The target was a bacterial cupin domain-containing protein.

Target sequence: MGSRFVMKDEVETTSFDWGTAGMRGAPTSTGCESYVVMDVELAPGFAHAFHKHPEQDEMIIVKQGRIVQWLDDDKAELGPGDSVHIDRDVVHGSYNDFDEPAHLQVVLAPAHGEGGYTAVDVSAEDPWASKR

Starting antibody Fv, numbered sequentially along each chain: VH: EVQLVESGGGLVQPGRSLRLSCTASGFTFSDYWMDWVRQAPGKGLEWVAEIRSKSRNYHTEYAESVKGRFTISRDDSKSIVYLQMNSLRTEDTALYYCTREIILDGGWAVLRGLEVWGKGTTVTVSS VL: DIQMTQSPSSVSASVGDRVTITCRASQSVYMLLNWYQQKPGKAPKLLIYKASTLESGVPSRFSGSGSGTDFTLTISSLQPEDFASYFCQQGDELPWTFGGGTKVEME

Co-folded model of the target and the binder:
Amino acid sequence: MGSRFVMKDEVETTSFDWGTAGMRGAPTSTGCESYVVMDVELAPGFAHAFHKHPEQDEMIIVKQGRIVQWLDDDKAELGPGDSVHIDRDVVHGSYNDFDEPAHLQVVLAPAHGEGGYTAVDVSAEDPWASKR
Amino acid sequence: EVQLVESGGGLVQPGRSLRLSCTASGFTFSDYWMDWVRQAPGKGLEWVAEIRSKSRNYHTEYAESVKGRFTISRDDSKSIVYLQMNSLRTEDTALYYCTREIILDGGWAVLRGLEVWGKGTTVTVSS
Amino acid sequence: DIQMTQSPSSVSASVGDRVTITCRASQSVYMLLNWYQQKPGKAPKLLIYKASTLESGVPSRFSGSGSGTDFTLTISSLQPEDFASYFCQQGDELPWTFGGGTKVEME
């Protein structure tokens, strides 16, 4: 509900099948609807498999560890300091194909859906089911 | 005790069909992705087919060498994986293993390895 | 398809020897590389997954290393039960492909 400091211990973490997320800035925490900032952890061997955000642009910034980042049918290894920009409705997936945790900071804009975050899973649909 | 037991192998002529079965026990079968891998006499290992869990719509994948001729399927109520092999060729002669993948719960993280293997069942395609 | 080239195809060794087996992928598979042991007349057994993580119950004399295209399986001090064939397998892209195998034999 307006300008405020957000201390690291005030960020609540939510568990998902693919890992954890902490909402650092979102409609439900700061009241901001222009963007969402999430702190994401992917354990070794975990991923946020192929999905898309129909109404939200995304940037993923690697803070620690490594990931294999897919953009549609392309992929690249990202390490600390690397990032990816993802236009809305573009299918992507983040895979920790390594042996240490990956810590990511994720920005989505605008906020959309419940809690400001909406994802459409396509990991069980062709052609993405055949890739991972 | 986790177990996979294959059956249904035998000697068949080229062009004929055969159905392999794999009975699973000792784990929650419906959560796991299952594969068939074959090994021709004196040869290495060749992946044949994969079938995923119900949460992944039982998605299937096939090696190019068997696509269109083989069909993998499963019956979760009986804990059985099947391999229907049609239009068999001499190069399909092999020991066929049923395998269980290493898959982390939820299906979102996949560590692609074959953790549990059956003893295999022999298929010989010969005139 | 990702081709897996394994070497040597065979090695003669004595109990207590250090044995090193290599596996090369035709493109990066990151750390998605598994190792299997197959004794004569038996099914393969998973030893190592994700290049370096030992499967439960596998002795610590086995170790794996590598990332990208080049991978190594090491047996630090060969035991009588280790005479077997060893296979690498990439888990990055379908179809899952295996190396041609390395047979470790008694000298």

All structures and outcomes here were predicted by a model, and none has been tested experimentally.

## Mutant 1: light 32 and 92

Light L32D+D92W was computed to be strongly unfavorable against the starting design, the first incumbent. Light L32 in CDR-L1 had rested on target D97, while light D92 in CDR-L3 formed a salt bridge with target K75 despite also lying near D97. The mutant could not be placed reliably. A new carboxylate beside target D97 and the loss of the bridge were both plausible costs.

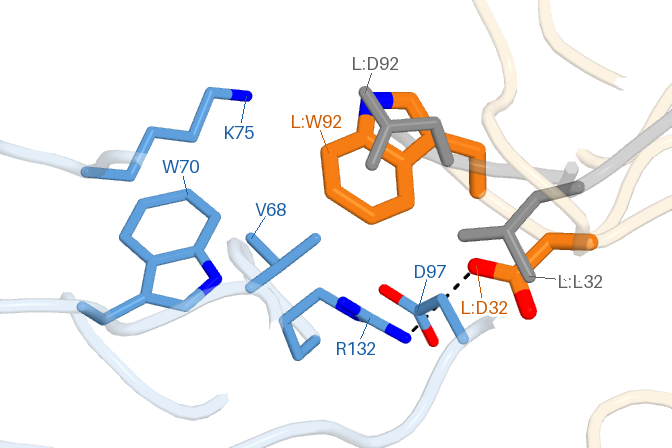
Light L32D+D92W near target K75 and D97, with old side chains gray, new ones orange and target residues blue. These views use one predicted model apiece and draw its polar contacts as dashes; the text goes by what most predictions agree on, which may be fewer bonds.

## Mutant 2: light 32

On its own, light L32R was computed to be unfavorable. Arginine might seem a natural partner for target D97, but no dependable complex emerged. The compact leucine perhaps fitted this spot better than a long, charged side chain.

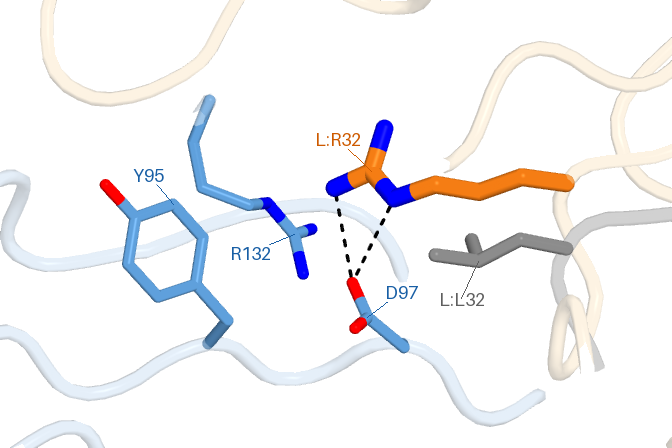
Light L32R with target Y95, D97 and R132.

## Mutant 3: heavy 52 and 108

Heavy R52Y+W108L was computed to be highly unfavorable. In CDR-H2, heavy R52 had hydrogen-bonded to the backbone of target A129 and R132; in CDR-H3, heavy W108 had lain against target D17, W18, H48 and A49. A versatile hydrogen-bond donor and a broad ring disappeared together, leaving the binding mode uncertain and the blame unassigned.

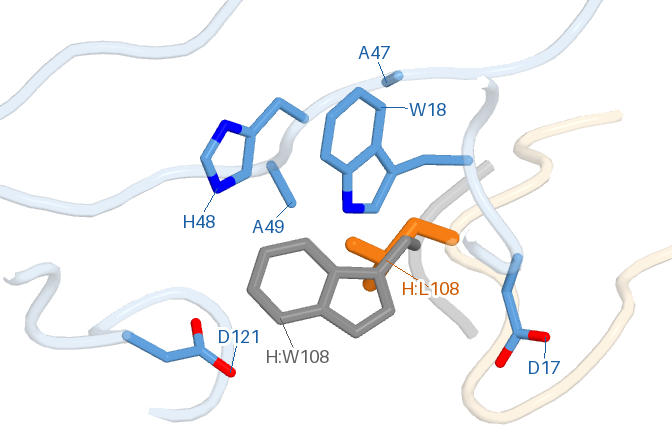
Heavy W108L with target D17, W18, H48 and A49.

## Mutant 4: heavy 108

The computed effect of heavy W108G was unfavorable. Glycine removed the ring that had covered target W18 and its neighbors, and may also have loosened the loop. The model gave no trustworthy arrangement in which to check this.

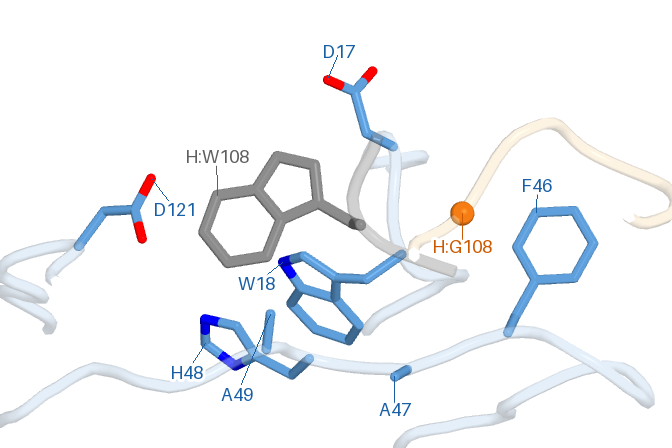
Heavy W108G laid onto the incumbent's pose, near target D17, W18, H48 and A49.

## Mutant 5: heavy 56

Heavy R56K, in CDR-H2, was computed to be unfavorable. The arginine had only grazed target D121, S123 and A124, and lysine preserved its charge, yet the docking became uncertain. Such faint contacts did not explain the result.

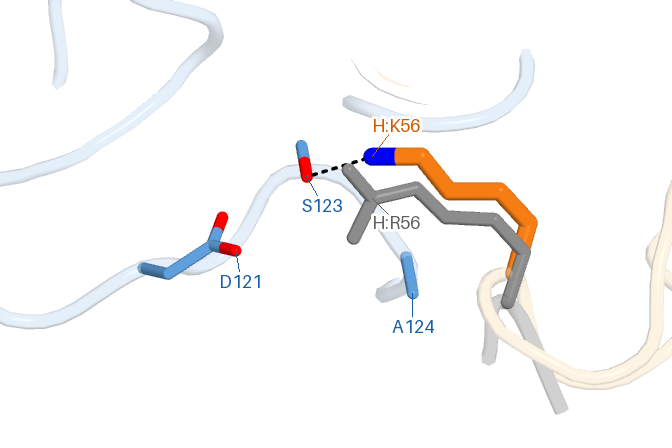
Heavy R56K beside target D121, S123 and A124.

## Mutant 6: heavy 111

In CDR-H3, heavy L111N was computed to be about neutral and was not kept. Leucine and asparagine both just brushed target G45, suggesting that a hydrophobic side chain contributed little here.

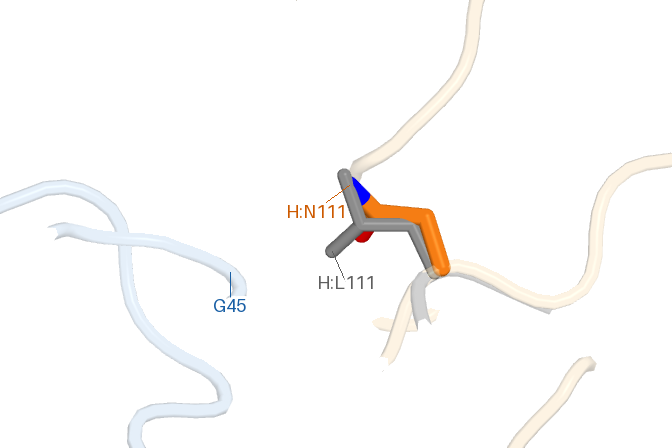
Heavy L111N next to target G45.

## Mutant 7: heavy 59

Heavy H59Y was computed to be unfavorable. The CDR-H2 histidine had sat against A129, in a short target helix. The larger ring may have fitted poorly, though the mutant's placement was too doubtful to show it.

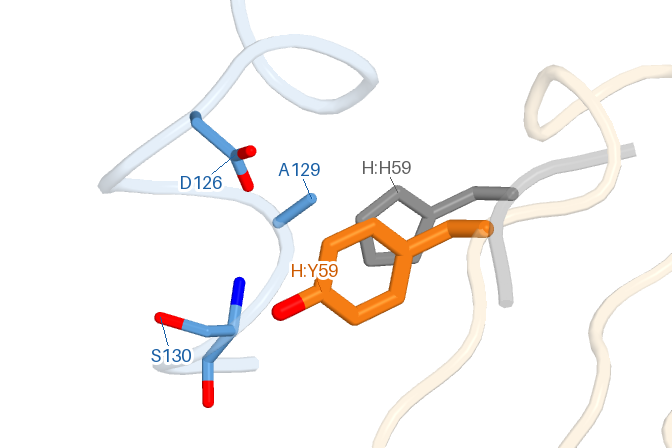
Heavy H59Y with target D126, A129 and S130.

## Mutant 8: light 31 and 52

Together, light M31V+S52K were computed to be unfavorable. Light M31 had reached target loop residues F98 and D99, while light S52 in CDR-L2 only skimmed D99. The shorter, branched valine may have lacked that reach, but with paired mutations and no reliable structure, the lysine could not be excluded.

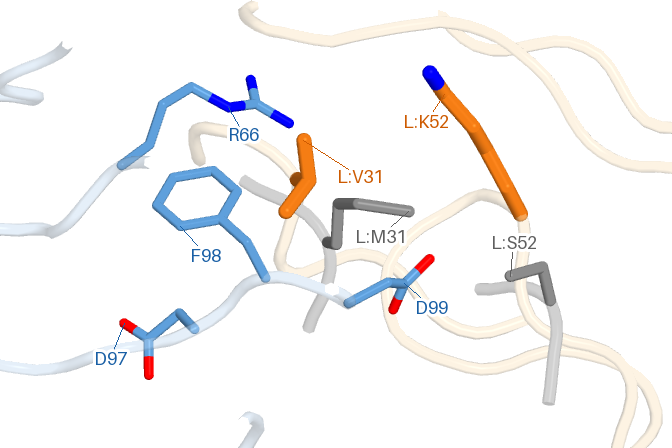
Light M31V+S52K near target F98 and D99.

## Mutant 9: heavy 104 and light 30

For heavy L104V + light Y30M, the computed outcome was unfavorable. Heavy L104 in CDR-H3 had contacted target G45 and F46, and light Y30 in CDR-L1 had spread across target V68, K75, E77 and F98. The model settled on no clear complex; either the shorter side chain or the missing ring could have cost packing.

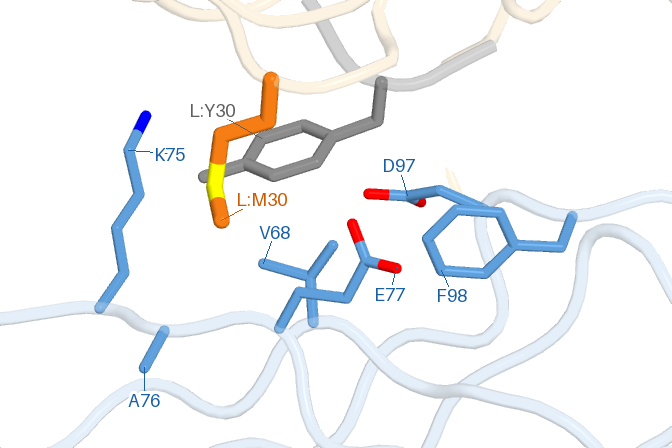
Light Y30M with target V68, K75, E77 and F98.

## Mutant 10: heavy 108

Heavy W108Y was computed to be favorable and became the incumbent. Where tryptophan had touched target D17, W18, H48 and A49, tyrosine lay against A47 and A49 and hydrogen-bonded to target D121. The smaller ring apparently kept useful aromatic packing while offering a polar tip.

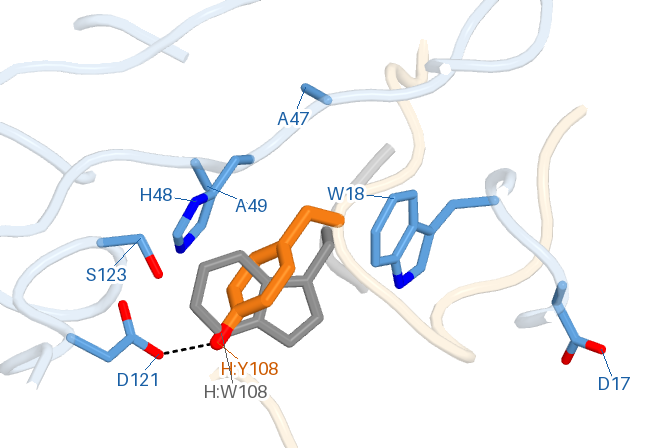
Heavy W108Y among target W18, A47, A49 and D121.

## Mutant 11: heavy 52 and light 92

On that background, heavy R52G + light D92Y was computed to be strongly unfavorable. Glycine could not supply the arginine's bonds to the backbone of target A129 and R132, nor tyrosine the salt bridge to target K75, and no convincing pose remained. Each position had now figured twice in a large setback, always with another mutation.

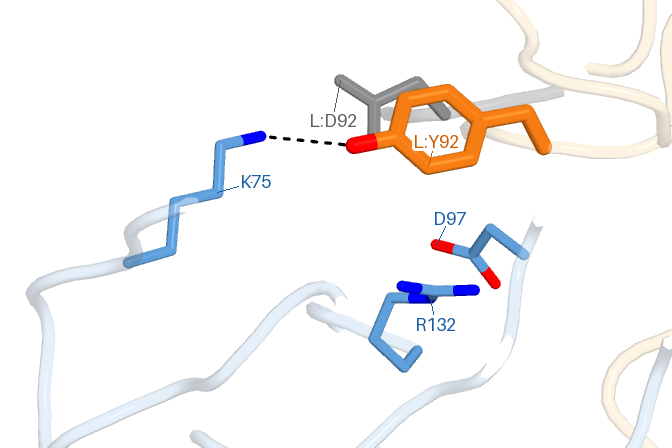
Light D92Y with target K75, D97 and R132.

## Mutant 12: light 91 and 94

The CDR-L3 pair light G91T+L94Y was computed to be highly favorable, and both mutations were carried forward. Light Y94 settled against target S130, which leucine had scarcely reached; light 91 had no consistent target contact before or after. Elsewhere, heavy N57 and light K50 gained hydrogen bonds to the backbone of target A124 and F98, respectively, and heavy Y108 met target W18. Such scattered gains suggested a reseating of the interface, which either mutation might have caused.

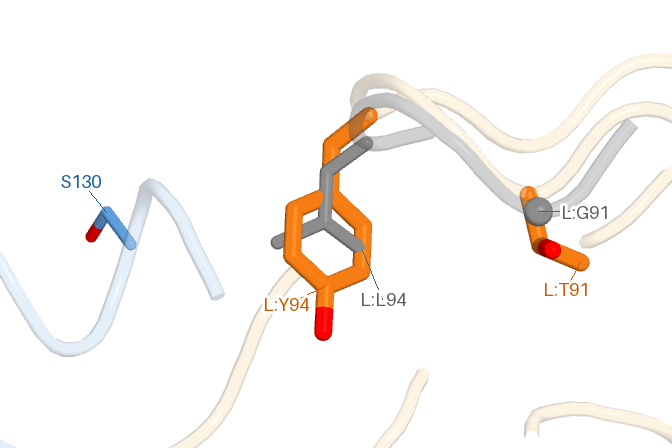
Light G91T+L94Y with target S130.

## Mutant 13: heavy 108

Heavy Y108F was computed to be roughly neutral, so tyrosine stayed. By now heavy Y108 contacted target D17 and W18 and made a main-chain hydrogen bond with A47; phenylalanine retained only the D17 contact. The hydroxyl thus seemed dispensable on this background, which argued against giving the earlier bond to target D121 much weight.

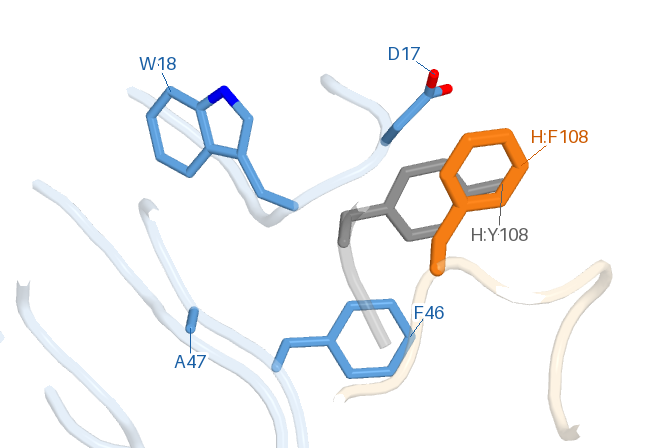
Heavy Y108F near target D17, W18, F46 and A47.

## Mutant 14: heavy 111

Heavy L111E, computed to be favorable, joined the incumbent. Glutamate pressed against target G45, which leucine had only grazed, while heavy Y108 lost contact with target D17. No salt bridge appeared, so the benefit may have come from a side chain long enough to lie along the glycine with its charged end in solvent.

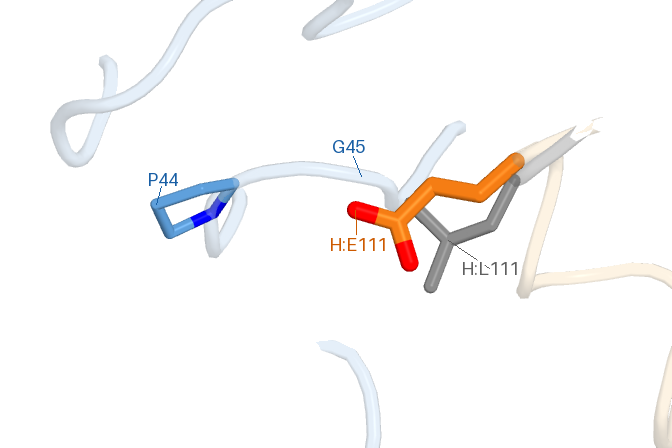
Heavy L111E beside target P44 and G45.

## Mutant 15: heavy 111

The computed result for heavy E111S was strongly unfavorable. Serine held no steady contact with the target, and light K50 lost its packing against target D97 and F98 along with its bond to the F98 backbone. Serine was presumably too short to reach target G45, and the disturbance seemed to spread to the light chain.

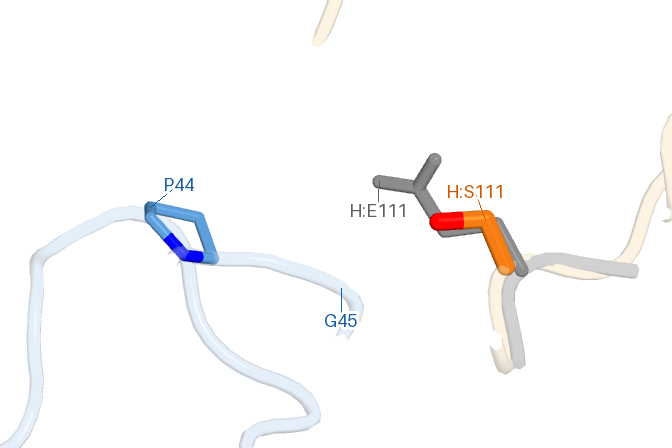
Heavy E111S beside target P44 and G45.

## Mutant 16: light 94

Light Y94K was computed to be about neutral and was not adopted. Lysine gave up the ring's contact with target S130, but heavy H59 gained hydrogen bonds to target D126 and S130, possibly in compensation. An aromatic residue therefore appeared optional at light 94.

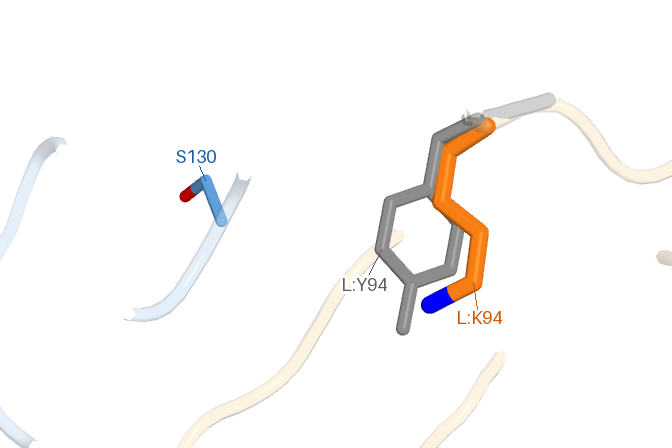
Light Y94K with target S130.

## Mutant 17: light 31 and 94

Light M31G+Y94L was computed to be very unfavorable. Methionine's packing against target F98 and D99 dwindled to glancing contact with D97 and F98, and leucine hardly reached target S130. Light K50 also lost its bond and packing with target F98, although light S52 gained a hydrogen bond to target D99. A weakened grip on that loop was a plausible cause, but the reversion at light 94 could have shared it.

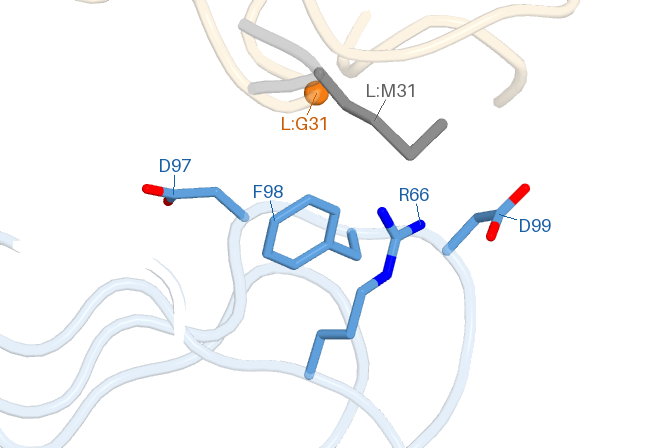
Light M31G near target D97, F98 and D99.

## The best design

The final incumbent carried heavy W108Y+L111E and light G91T+L94Y. It was computed to be far more favorable than the start, with a confidently predicted interface.

Final sequences: VH: EVQLVESGGGLVQPGRSLRLSCTASGFTFSDYWMDWVRQAPGKGLEWVAEIRSKSRNYHTEYAESVKGRFTISRDDSKSIVYLQMNSLRTEDTALYYCTREIILDGGYAVERGLEVWGKGTTVTVSS VL: DIQMTQSPSSVSASVGDRVTITCRASQSVYMLLNWYQQKPGKAPKLLIYKASTLESGVPSRFSGSGSGTDFTLTISSLQPEDFASYFCQQTDEYPWTFGGGTKVEME

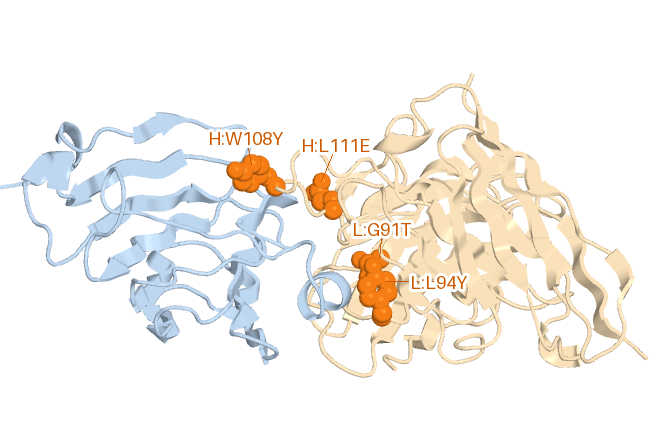
The final complex, target pale blue and binder pale orange, with side chains that differ from the start as orange spheres.

## What the target wants

The predictions favored a CDR-H3 lying along the target's G45 to A47 strand, held by main-chain hydrogen bonds from heavy Y108 and V110. They preferred a single aromatic ring at heavy 108, and glutamate at heavy 111 over leucine, asparagine or serine.

At the target's C-terminal end, they favored polar side chains: heavy R52 and N57 bonding to backbone, heavy R56 to target S123 and heavy E61 to target S130, with heavy H59 against the helix. Tyrosine or lysine served at light 94 alongside light T91, whose own contribution was never isolated.

Around target D97 to D99, the favored design offered aromatic and hydrophobic packing from light Y30, M31 and L32, plus a hydrogen bond from light K50, while acidic light D92 and E93 paired with target K75.

The predictions argued most directly against glycine at heavy 108, serine at heavy 111, lysine at heavy 56, tyrosine at heavy 59 and arginine at light 32. They also discouraged replacing heavy R52 or light Y30, M31 and D92, though only on the evidence of paired mutations.